An arginine on a helix of the target, a putative thymidylate synthase from Methanosphaera, is the landmark of this site: side chains from two of the starting binder's three helices gather around it. Nearby lie an aromatic patch, a loop bearing a phenylalanine, and several acidic residues.

The target sequence is: MAKFIRTPTISKAWLTCVKKIMQEGNEVRDERGTLTRELENVVLEITNPNSNDIPECSPWHDDRLETYKKELLDPNNDQGFVYTYGNRLRKYFGNDQIEECIRKLNSCRESRRAIAITIDPIKDNEVDEIPCLQEIAFLIRGDGELHMTDFFRSNDCGGATFPNLFGLREVGYYVAHRTGTRLTCMTHHAMSLHIYEHDWDKCNDILHNY

The 65-residue starting minibinder is: VTKKDEENLYSYLVQAQIHMSSLSPEQRKKLRKRVRKVVADNAPVVASAKNPDIKELIEELLAED

Every structure and effect on binding here is a model's plausible guess, not a measurement. Each round modifies the current lead, and substitutions carry forward only when they improve on it.

Consider I18→V, in the binder's first helix. Relative to the starting design, predicted affinity rises, making this the current lead. Isoleucine touches target W60, Y68, A160 and P163; valine, one carbon smaller, keeps the two aromatic contacts, while binder S21 settles against target D156. The smaller residue may let the helix seat more comfortably.

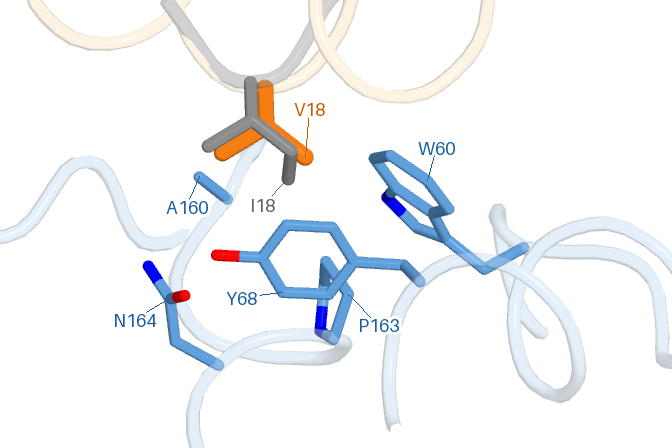
I18→V beside target W60, Y68, A160 and P163, with the old side chain gray, the new one orange and target residues blue. Only one of the repeated predictions is pictured each time, with dashes for its possible hydrogen bonds; the description keeps to bonds found in a majority of the models.

With the current lead as the baseline, V14→K/V18→I sharply lowers predicted affinity. Binder V14 normally nestles among target R64, T67 and Y68, where a long, charged lysine may fit badly. The model cannot place this variant reliably, so there are no new contacts to interpret.

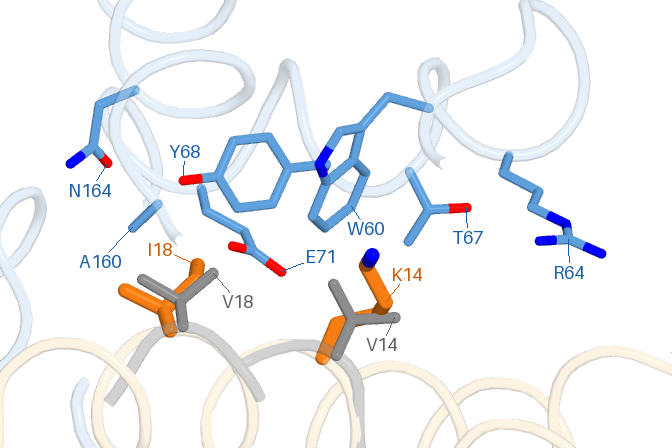
V14→K/V18→I with target W60, R64, T67 and Y68.

The computed effect of P25→V/R28→V, in the second helix, is detrimental. The proline rests against target R32 and the arginine grazes target H198, whereas neither valine keeps a stable contact. Either loss could matter, as could removing proline's backbone constraint.

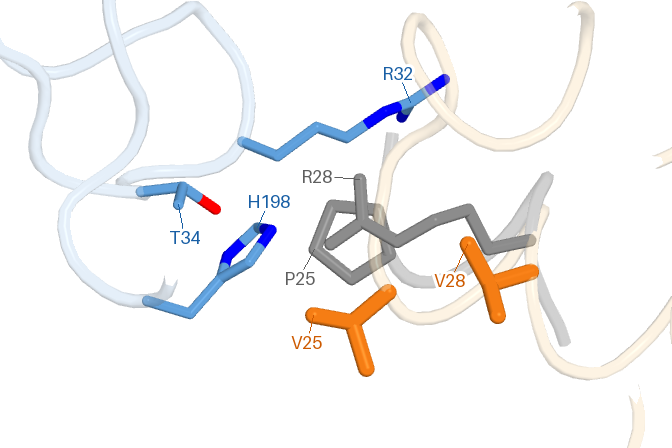
P25→V/R28→V near target R32 and H198.

Taken alone, L57→Y in the third helix is predicted to bind about as tightly as the current lead. Both side chains lie against target R64, suggesting room for a ring. Binder Q17 loses its hydrogen bond to that arginine without an evident net cost. Leucine stays.

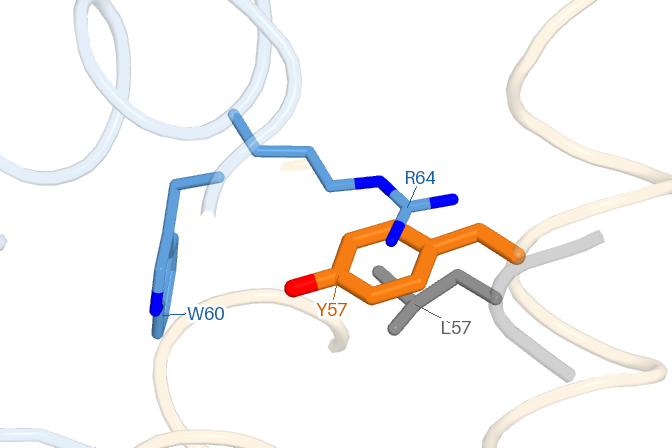
L57→Y beside target W60 and R64.

If S21→G/R28→Q goes ahead, the current lead is expected to remain the better binder. In the first helix, S21 hydrogen-bonds to target D156 and the backbone of A160; glycine merely brushes D156. Glutamine also drops the faint contact with target H198. The missing hydroxyl is a plausible cause, though this pair does not isolate it.

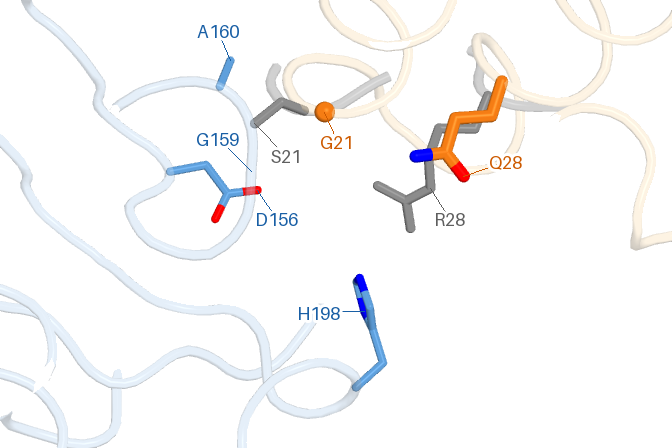
S21→G/R28→Q with target D156, G159, A160 and H198.

Y12→V/P25→L/R34→W, compared with the current lead, is predicted to reduce affinity. In the first helix, V12 keeps target Q79 but loses F81. In the second, L25 loses target R32, and W34 leans on target F81 instead of bonding to the Q79 backbone. The new aromatic contact apparently cannot offset the combined losses.

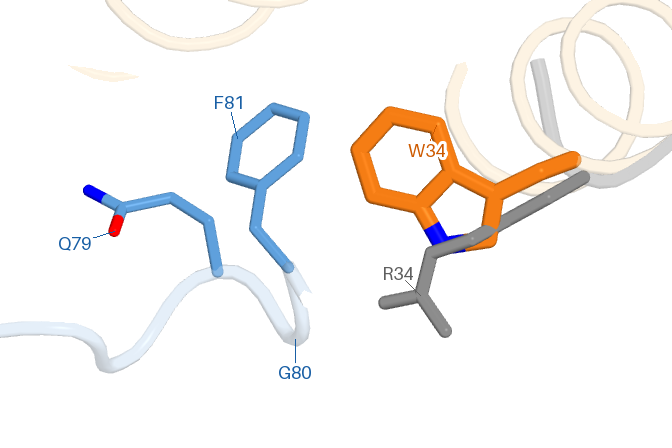
R34→W beside target Q79, G80 and F81.

Consider Y10→L/Q15→I/E60→A. Predicted affinity falls. In the first helix, Y10 spans target D63, R64 and T67 and bonds to the R64 backbone, while leucine only skims T67. Binder I15 preserves contact with target E71 and F81, but alanine in the third helix removes a salt bridge to target R64. Binder E56 supplies another, seemingly without making up the difference.

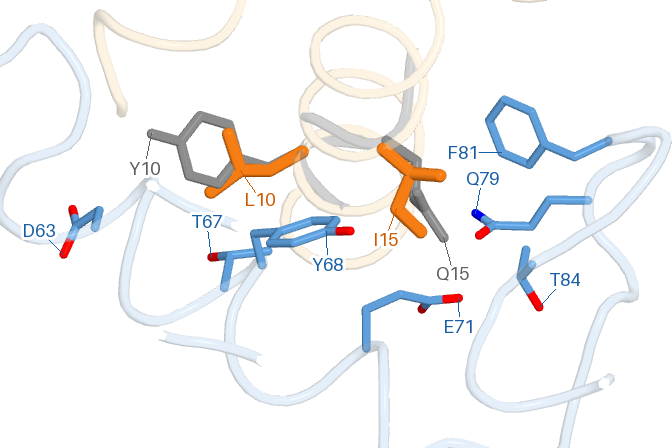
Y10→L/Q15→I with target D63, T67, E71 and F81.

Against the current lead, Q15→R/H19→R raises predicted affinity, and both first-helix substitutions carry forward. R15 keeps glutamine's contacts and adds salt bridges to target E71 and D74, plus a hydrogen bond to Q79. R19 retains target F81 and the bond to the Y83 backbone, trading a hydrogen bond with E129 for a salt bridge with E71. Arginine probably suits this surface because its long stem can lie along a ring while its charged tip reaches acids. Binder V18 now also reaches target A160 and P163.

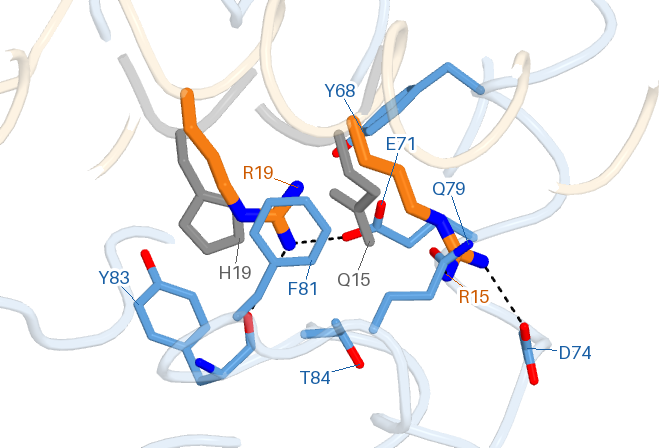
Q15→R/H19→R among target E71, D74, Q79, F81 and Y83.

The modelled effect of R28→T/L57→D is strongly detrimental. Threonine loses a glancing contact with target H198, and aspartate replaces leucine's packing against target R64 with a salt bridge. Binder D53 and E60 already pair with that arginine, so a third acid may crowd like charges while sacrificing nonpolar cover. Neither substitution is tested separately.

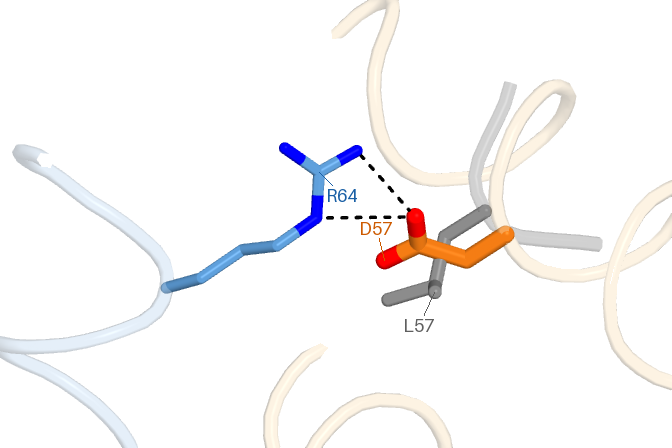
L57→D beside target R64.

Taken as a pair, V18→I/D53→N is expected to bind less tightly than the current lead. Isoleucine touches the same four target residues as valine. In the third helix, N53 exchanges the salt bridge to target R64 for hydrogen bonds to target D62 and D63. Both the added bulk and the lost charge could contribute.

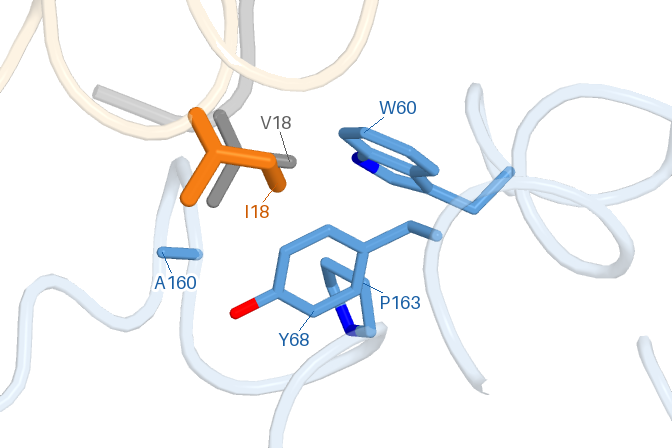
V18→I among target W60, Y68, A160 and P163.

With Q17→N/L57→I, the current lead is roughly matched in predicted binding and stays in place. The shorter asparagine in the first helix scarcely reaches target W60 and R64 and loses the hydrogen bond to R64, while isoleucine maintains leucine's contact there. Again, that bond looks dispensable.

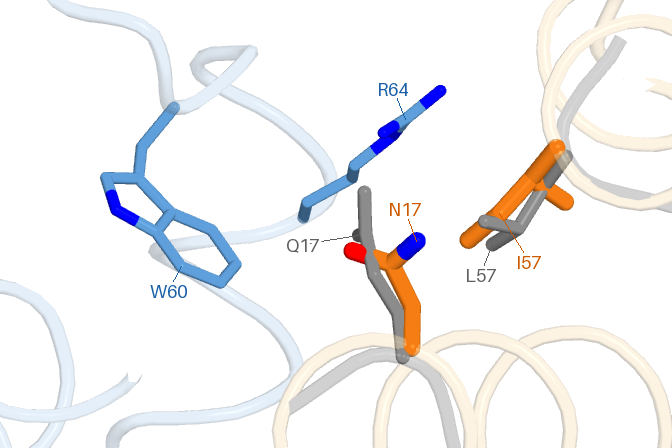
Q17→N/L57→I beside target W60 and R64.

V18→I/R19→N is predicted to reduce affinity. Binder position 18 keeps its partners, but N19 only grazes target F81, losing the E71 salt bridge and the bond to the Y83 backbone. Binder R15 also loses its bridge to target D74. Asparagine seems too short for this network, although isoleucine may share the blame.

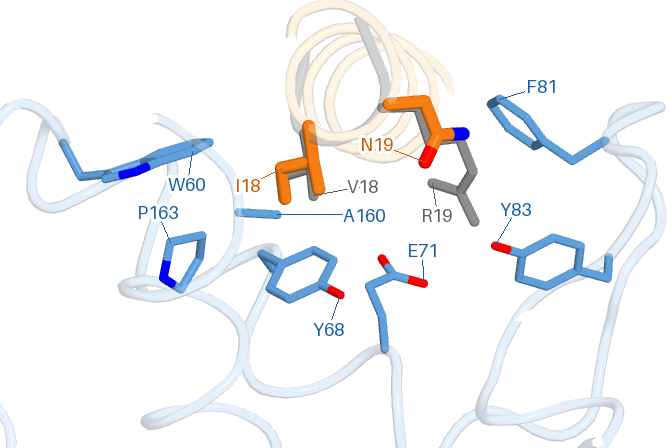
V18→I/R19→N with target W60, Y68, E71, F81 and Y83.

Consider R34→V. Predicted affinity drops below that of the current lead. Arginine bonds to the backbone of target Q79 and rests on G80; valine makes no lasting contact, and the hydrogen bonds of binder S21 rearrange. A short, nonpolar side chain seems a poor partner for this stretch of loop backbone.

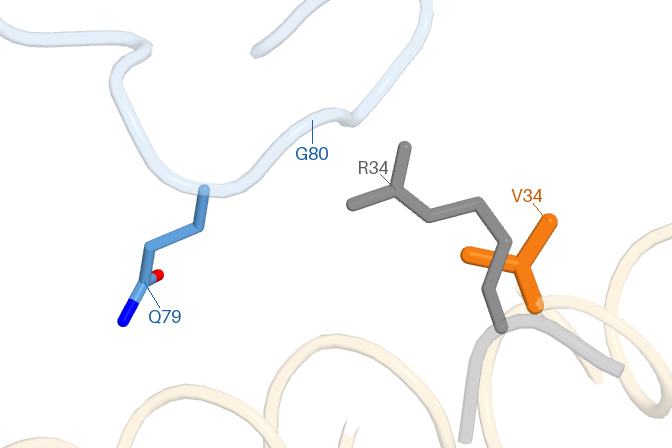
R34→V near target Q79 and G80.

With the current lead as the baseline, R19→V/L57→M/E60→M greatly lowers computed affinity. V19 still touches target F81 but cannot make arginine's polar links to E71 and Y83. M57 stays against target R64, while M60 gives up its salt bridge there and binder E56 steps in. Removing charge pairs at two parts of the interface may explain the size of the drop.

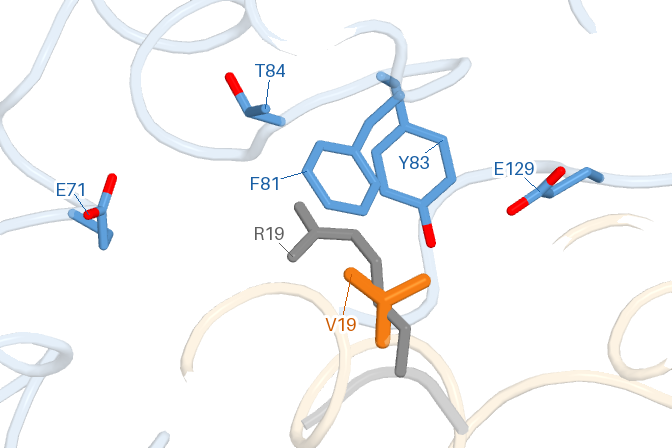
R19→V with target E71, F81, Y83 and E129.

The predicted effect of V18→F is severely detrimental. The ring touches target W60, Y68 and P163 but loses A160. Elsewhere, binder Y10 loses its packing against target R64, and binder S21 its bonds to target D156 and H198. Losses on both sides of a single substitution suggest that an oversized residue is displacing the helix.

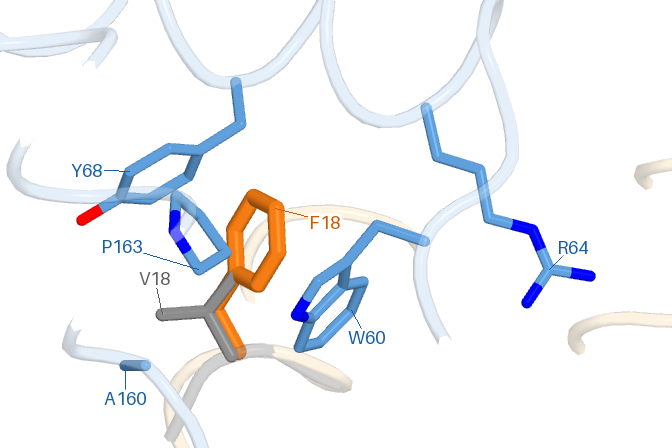
V18→F among target W60, Y68, A160 and P163.

The R34→Q/L57→V variant may well bind as tightly as the current lead, by the model's estimate, and is not kept. Valine still meets target R64, while glutamine only brushes target Q79 and G80. Compare this with R34→V: the backbone bond disappears in both, so polarity or length at binder position 34 may matter more than that bond.

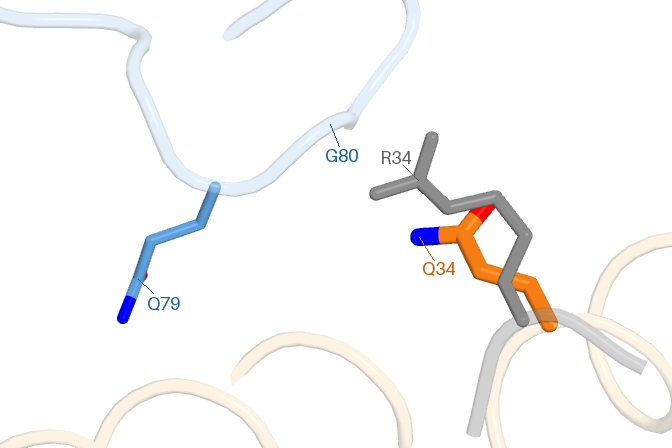
R34→Q near target Q79 and G80.

With S11→Q/Y12→F/S24→Y, the current lead is outperformed in predicted binding, and all three carry forward. In the first helix, Q11 turns faint contacts into packing against target T67 and a hydrogen bond to Q79, while F12 keeps tyrosine's partners, target Q79 and F81. In the following loop, Y24 retains target R32 and adds packing and a hydrogen bond with target E31. Binder P25 and E26 also engage R32, the latter through a salt bridge. The broader interface probably helps, though no single substitution can claim the gain.

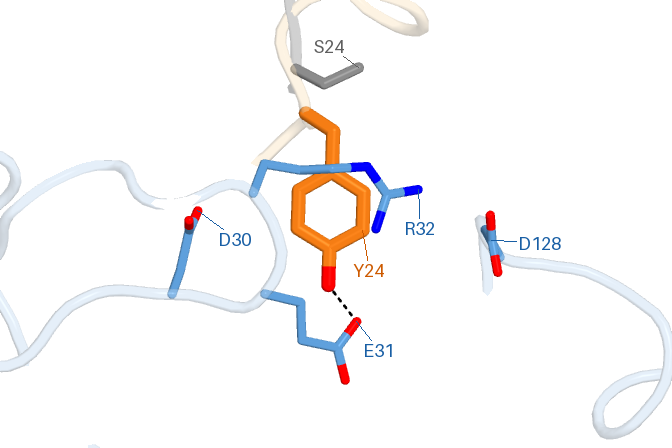
S24→Y beside target D30, E31, R32 and D128.

R19→M/L23→M/R34→M, compared with the current lead, is predicted to reduce affinity. M19 lies against target F81, Y83 and T84 but forfeits the E71 salt bridge and the Y83 backbone bond. In the binder's loop, M23 has less contact with target E129 than leucine does, and M34 swaps its bond to target Q79 for contact with G80 and F81. Nonpolar packing appears not to replace the polar links.

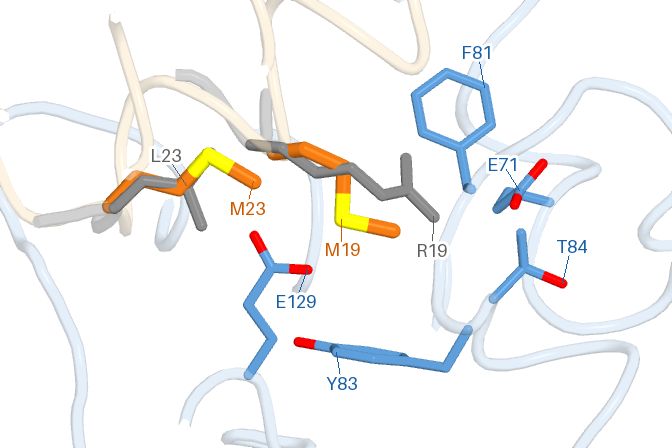
R19→M/L23→M with target E71, F81, Y83, T84 and E129.

The best design overall carries S11→Q/Y12→F/Q15→R/I18→V/H19→R/S24→Y and is predicted to bind far better than the start.

Its sequence is: VTKKDEENLYQFLVRAQVRMSSLYPEQRKKLRKRVRKVVADNAPVVASAKNPDIKELIEELLAED

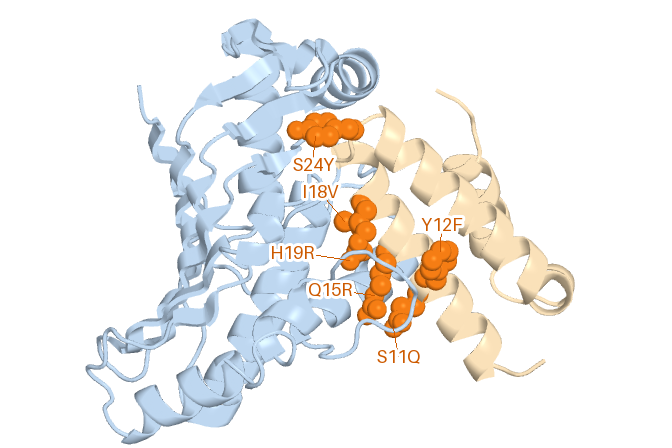
The final complex, with the target pale blue, the binder pale orange and side chains that differ from the start as orange spheres.

For this target, the predictions favor a binder whose first helix carries most of the interface. It wants small nonpolar residues at 14 and 18, facing target Y68, with valine preferred at 18 to isoleucine and especially to phenylalanine. Arginines at binder 15 and 19 suit the acids around target F81. Aromatics at binder 10, 12 and 24, glutamine at 11, serine at 21 and proline at 25 belong to the favored set, although their evidence comes from combined substitutions.

Around target R64, the predictions favor acids at binder 53 and 60 with a hydrophobic residue at 57, whose exact shape seems to matter little. Binder position 34 fares best when long and polar. The changes they discourage are bulk at 18, nonpolar replacements for the arginines at 19 and 34, and, with less direct evidence, lysine at 14 or aspartate at 57.